# A nanobody interface with a TubC docking domain-containing protein

The starting design was a nanobody (VHH) modelled against a largely helical surface of a TubC N-terminal docking domain-containing protein from a Bacillota bacterium.

Target sequence, possibly a single domain: MVQLNAEDIIRGLKRLKSLAKQDILISSRAPDPELWLKTATARKEKYEALITLVEEHGVQRAYQIALDDYASLVALVPPDSDGSLTYAKGEEQALEIFFKTLGLNGDTLQDARSNRVEVGGA

Starting nanobody: QVQLQESGGGLVQAGGSLRLSCAASGTISGFNAMGWYRQAPGKERELVASIIREGRTYYADSVKGRFTISRDNAKNTVYLQMNSLKPEDTAVYYCAVGYSRSLTKEEFYQYWGQGTQVTVSS

This is the structural model for those sequences.
Amino acid sequence: MVQLNAEDIIRGLKRLKSLAKQDILISSRAPDPELWLKTATARKEKYEALITLVEEHGVQRAYQIALDDYASLVALVPPDSDGSLTYAKGEEQALEIFFKTLGLNGDTLQDARSNRVEVGGA
Amino acid sequence: QVQLQESGGGLVQAGGSLRLSCAASGTISGFNAMGWYRQAPGKERELVASIIREGRTYYADSVKGRFTISRDNAKNTVYLQMNSLKPEDTAVYYCAVGYSRSLTKEEFYQYWGQGTQVTVSS
Repeated sequence: MVQLNAEDIIRGLKRLKSLAKQDILISSRAPDPELWLKTATARKEKYEALITLVEEHGVQRAYQIALDDYASLVALVPPDSDGSLTYAKGEEQALEIFFKTLGLNGDTLQDARSNRVEVGGA
Repeated sequence: QVQLQESGGGLVQAGGSLRLSCAASGTISGFNAMGWYRQAPGKERELVASIIREGRTYYADSVKGRFTISRDNAKNTVYLQMNSLKPEDTAVYYCAVGYSRSLTKEEFYQYWGQGTQVTVSS
């Protein structure tokens, strides 16, 4: 979990943000442009937030907040008329990639996912 | 680099209404929880109401039925409509935002406004 210093983590997050920005720019050419744009935008914005958290609060606190964020995604329930669930999917993608850059193994990620509340289960 | 600006506070007679607004600016993409806390002199700060990006809300028992929280996700602005105000609602009201969807845990609100005074006279 804590294998990288803050500078290395921020550098990695900036690269991930740049890749998400590229996905935004090419989203009009994707098979589902609205889906691509919304998920890529959510990833870009999550990486921006993570950079800020690491800069202001350090890696450990940023990790704690990211884990809580990831766990709380299970509370999302339809309808998705304004695209909020699509945005949340992009956030999930970003957080999973971030956790992998911190060295979290699949069991840890799976434990966090298994605590999710199913649709309608509030 | 995140700034929160509350507005709408003031002096009002009991039974009156006020509307608070809080606009977030700076690197603010990705806030999932927004809320209002209040603190009266000599008392601990307490959560009044909160709302996530998807619209799920929390209200303290003391304000249910009188206060309504809402948000404009496009403007990153949260509002608190306060009706049927009582002298015990007198406090400094603080806007708070966080990156997770944790509605009630103060430690997951990363940014706080300077506060706006609400005074309810009898």

Nothing was measured in a laboratory: all structures and effects were computed predictions. Residues are numbered sequentially along each chain, not by an antibody scheme.

The binder's third complementarity-determining loop (CDR3) supplied most of the interface. Its Tyr99, Phe108 and Gln110 covered a hydrophobic patch formed by target Ala49, Leu53 and Ile65, while its Ser100 and Arg101 met the target's acidic Asp68, Asp69 and Glu91. From CDR1, Asn32 hydrogen-bonded to target Glu91, and CDR2 rested against target Leu76, Ser84 and Tyr87. Each mutant was made from the running best and compared with it.

## The acidic patch and its edges

Binding to the target after Arg101His, in CDR3, was tentatively predicted to improve. Arginine had formed salt bridges with target Asp69 and Glu91 and touched Leu76. Histidine instead hydrogen-bonded to target Asp69 through both backbone and side chain and lay against Ser72 and Leu73, while binder Lys105 gained a salt bridge to target Asp68. A compact polar ring may fit this helix better than a long charged chain. The mutant became the running best.

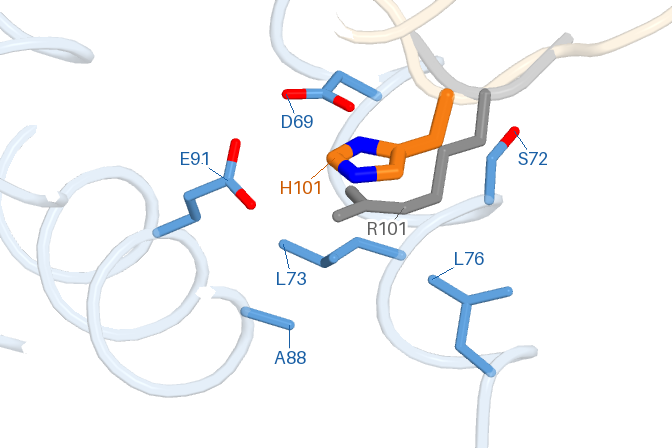
Arg101His, with the old side chain in gray, the new one in orange, and target residues including Asp69, Ser72, Leu73 and Glu91 in blue. Throughout, dashed lines are the polar contacts of just the one model drawn; some don't hold up in repeat predictions, and the text doesn't count them.

The predicted effect of Asn32His, in CDR1, on affinity was detrimental. Histidine preserved asparagine's hydrogen bond to target Glu91 and added another to Lys46, so the contacts did not explain the loss. The substitution was discarded.

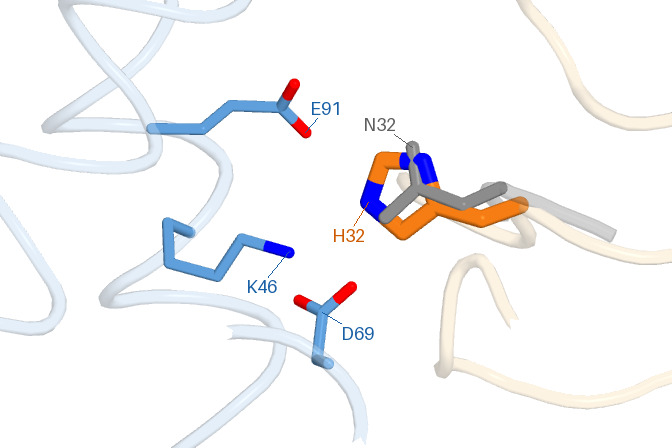
Asn32His beside target Lys46, Asp69 and Glu91.

Per the model, binding after Phe108Met, in CDR3, moved upward relative to the running best. Phenylalanine had lain against target Arg61, Ile65 and Asp68; methionine kept only Ile65 and Asp68, and binder Glu54 gained contact with target Ala88. The flexible hydrophobic chain may have adapted to this surface more easily than a rigid ring. Met108 was carried forward.

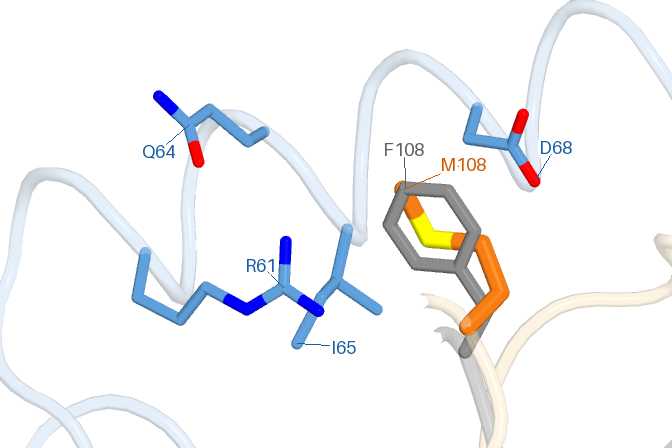
Phe108Met with target Arg61, Ile65 and Asp68.

## CDR3 along the target helices

Binding after Tyr99Asn was predicted to be greatly reduced. Tyrosine had covered target Ala49 and Leu53, whereas asparagine kept Ala49, left Leu53 and hydrogen-bonded to Lys46. The nanobody shifted on the target, rearranging contacts in all its binding loops. A small polar amide was probably a poor substitute for an aromatic ring on this hydrophobic patch, and the running best was kept.

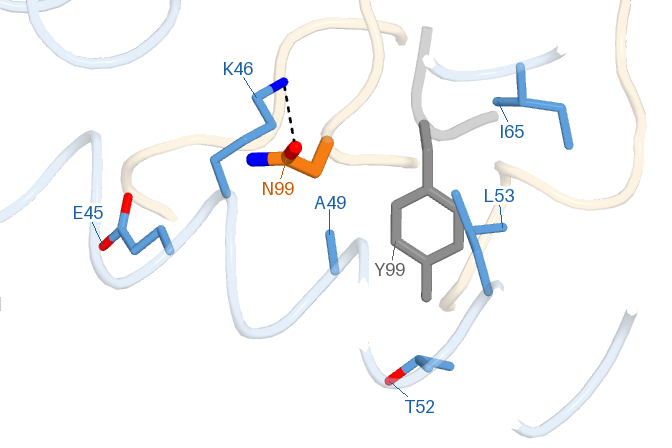
Tyr99Asn with target Lys46, Ala49 and Leu53.

The computed effect of Gln110Tyr on affinity was strongly detrimental. In the running best, glutamine touched only target Ile65. Tyrosine also reached Leu53, His57 and Arg61, hydrogen-bonding to the latter two. These richer contacts did not account for the decline, although the ring may have been too bulky for the site. Gln110 was retained.

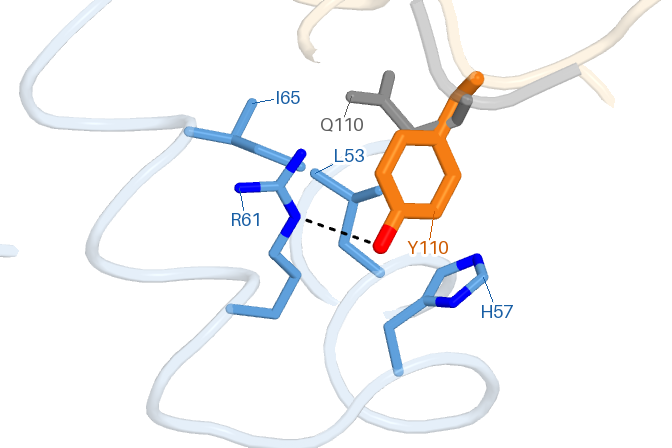
Gln110Tyr among target Leu53, His57, Arg61 and Ile65.

Modelled binding after Ser100Thr moved downward from the running best. Serine had hydrogen-bonded to target Asp68 and to the backbone of Asp69. Threonine kept the Asp68 bond and touched Ile65 but lost the backbone bond, suggesting that its extra methyl group disturbed a close polar fit. The substitution was not kept.

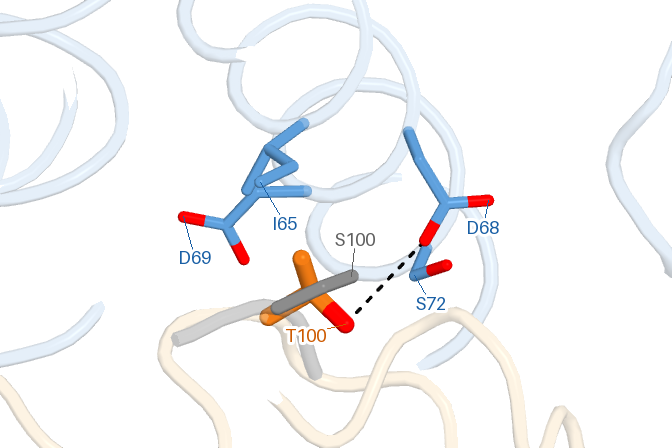
Ser100Thr with target Ile65, Asp68 and Asp69.

## The rim of the interface

Binding after Tyr58Asp, in CDR2, was tentatively predicted to be unchanged. Neither residue made a persistent contact with the target, which probably explains why so different a side chain was tolerated. Tyr58 stayed in place.

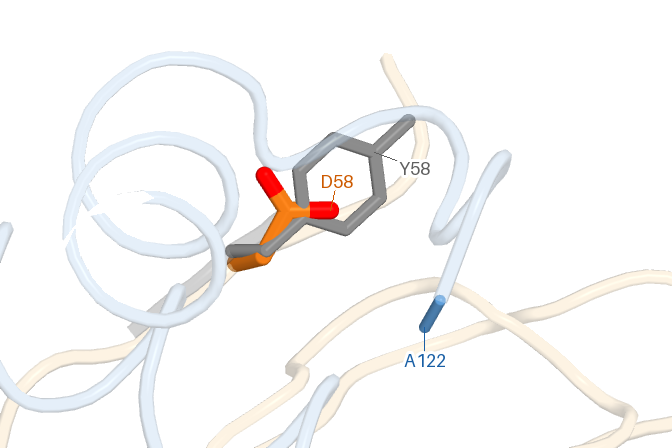
Tyr58Asp shown with target Ala122.

No effect on affinity was expected from Glu107Thr, in CDR3. Both residues hydrogen-bonded to target Arg61 through their backbone, an interaction that need not depend on the side chain. The running best kept Glu107.

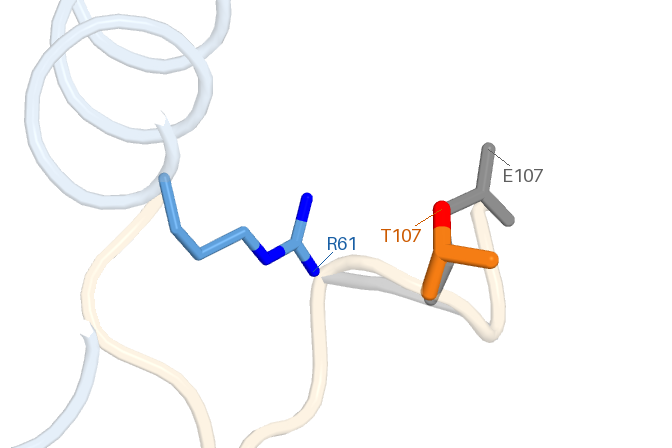
Glu107Thr beside target Arg61.

Per the model, binding after Arg53Lys, in CDR2, moved neither up nor down. Arginine had rested on target Tyr87, which lysine only grazed. Among other changes, binder Asn32 lost its hydrogen bond to target Glu91, and binder Tyr111 gained one to target His57. The gains and losses may have offset each other, and the substitution was not adopted.

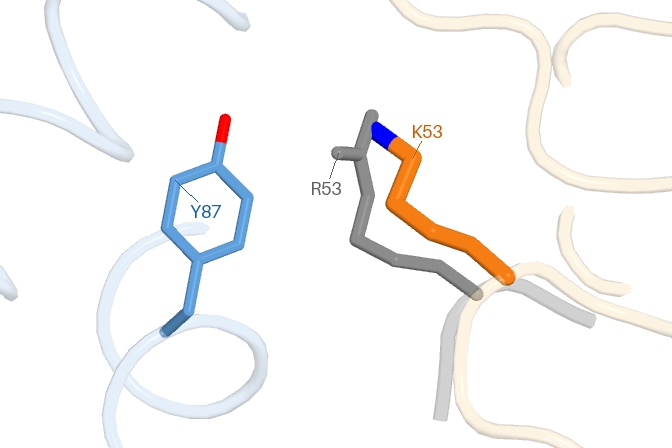
Arg53Lys beside target Tyr87.

Binding after Asn32Lys, in CDR1, was provisionally computed to stay about the same. Lysine replaced the hydrogen bond to target Glu91 with a salt bridge but brought its positive charge close to target Lys46. That repulsion, along with contacts lost elsewhere, plausibly cancelled the attraction. The running best was unchanged.

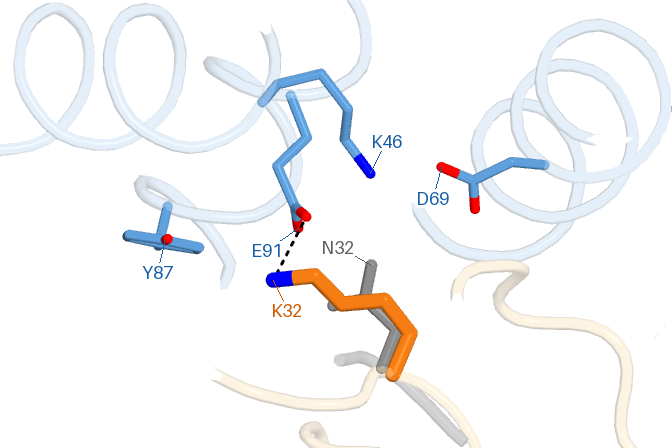
Asn32Lys with target Lys46, Asp69, Tyr87 and Glu91.

## The centre of the interface

The predicted effect of Ser100Leu, in CDR3, on affinity was severely detrimental. The mutant could not be placed reliably on the target, so its contacts were unknown. Leucine lacks the hydroxyl with which serine could bond to target Asp68 and Asp69, and it is much larger. Together with the threonine result, this pointed to a tight polar site, and Ser100 was retained.

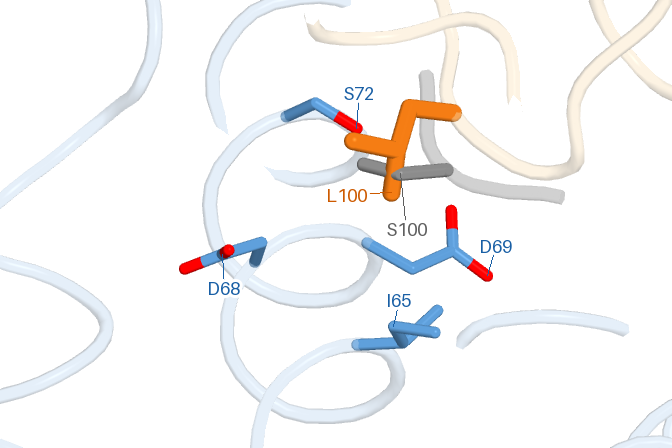
Ser100Leu with target Ile65, Asp68, Asp69 and Ser72.

Relative to the running best, modelled binding after Tyr99Phe, in CDR3, moved upward. Tyrosine had contacted target Ala49 and Leu53; phenylalanine also reached Lys46, Leu50, Ile65, Ala66, Asp69 and Leu95. In CDR1, Gly30 gained a backbone hydrogen bond to target Lys46 and Phe31 met target Ala49 and Leu53, although Ser29 lost its bond to target Glu48. Removing the hydroxyl, which is costly to bury without a partner, probably let the ring settle into a mostly hydrophobic pocket between the helices. Phe99 was carried forward.

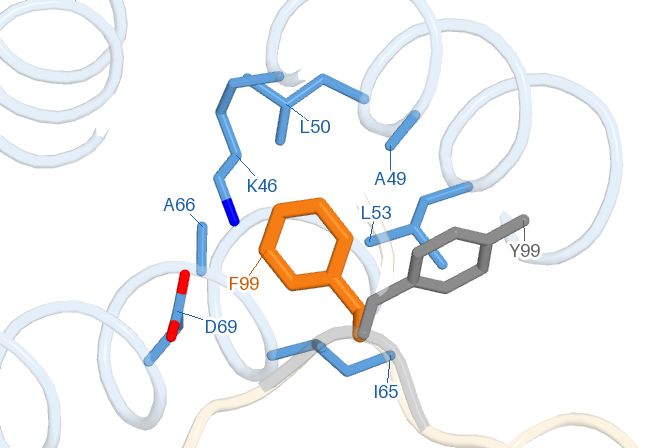
Tyr99Phe among target Ala49, Leu50, Leu53, Ile65 and Ala66.

## The flanks around target Glu91 and Ile65

Binding after Glu54Asp, in CDR2, was tentatively predicted to be unchanged. Glutamate had sat near the like-charged target Glu91, whereas the shorter aspartate made no lasting target contact. Any relief from repulsion may have been balanced by the loss of contact between binder Ile52 and target Leu76. Glu54 was kept.

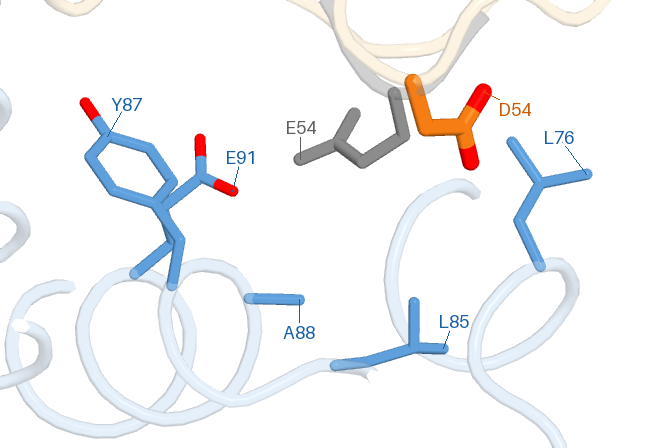
Glu54Asp with target Leu76, Leu85, Ala88 and Glu91.

The expected effect of Met108Val, in CDR3, on affinity was detrimental. Methionine had spanned target Ile65 and Asp68, but valine touched only Asp68. Since phenylalanine had also fared worse than methionine, the site appeared to need both reach and flexibility. Met108 remained.

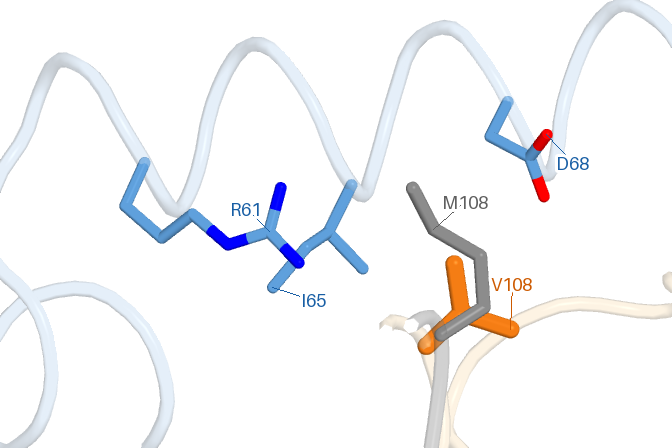
Met108Val with target Arg61, Ile65 and Asp68.

Per the model, binding after Asn32Gly, in CDR1, moved upward from the running best. Glycine gave up the hydrogen bond to target Glu91 and only brushed Lys46. Binder His101 now bonded to target Glu91, and binder Glu54 settled against target Leu76 and Leu85, while some packing was lost, including that of binder Phe31 on target Leu53. Larger residues here had brought no benefit, so removing the side chain may have given the neighbouring loops room to adjust. The substitution was kept.

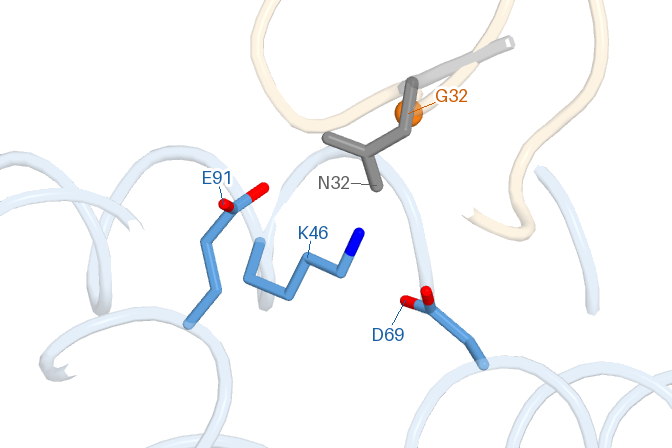
Asn32Gly with target Lys46, Asp69 and Glu91.

## The interface as a whole

The best design combined Asn32Gly, Tyr99Phe, Arg101His and Phe108Met. It was predicted to bind far better than the starting nanobody, and its interface was modelled with confidence.

Final sequence: QVQLQESGGGLVQAGGSLRLSCAASGTISGFGAMGWYRQAPGKERELVASIIREGRTYYADSVKGRFTISRDNAKNTVYLQMNSLKPEDTAVYYCAVGFSHSLTKEEMYQYWGQGTQVTVSS

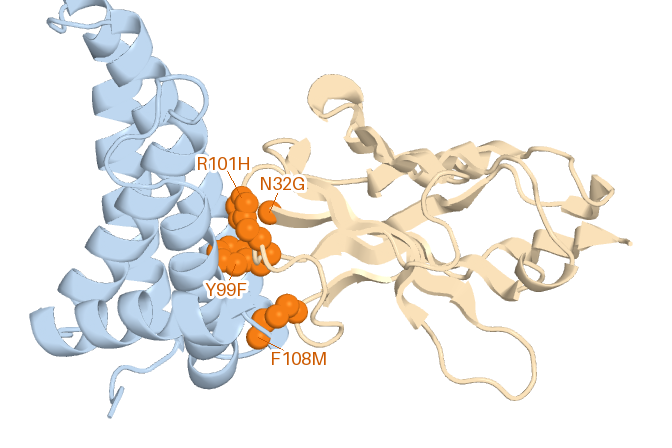
The final complex, with the target in pale blue, the binder in pale orange and the side chains that differ from the start as orange spheres.

The predictions favored an interface carried by CDR3, with hydrophobic packing next to closely fitted hydrogen bonds. Binder position 99 did best with a nonpolar aromatic ring among target Ala49, Leu50, Leu53 and Ile65. Position 100 called for a small serine against target Asp68 and Asp69, and position 101 for a histidine bonding to target Asp69 and Glu91. A flexible methionine at 108 reached target Ile65, and glycine was preferred at 32 in CDR1. The substitutions tried at binder positions 53, 54, 58 and 107 made little difference.

The predictions disfavored, in the binder, a small polar residue at 99, larger side chains at 100, a short branched one at 108, tyrosine at 110 and histidine at 32. Added contacts or a new salt bridge did not by themselves signal stronger predicted binding.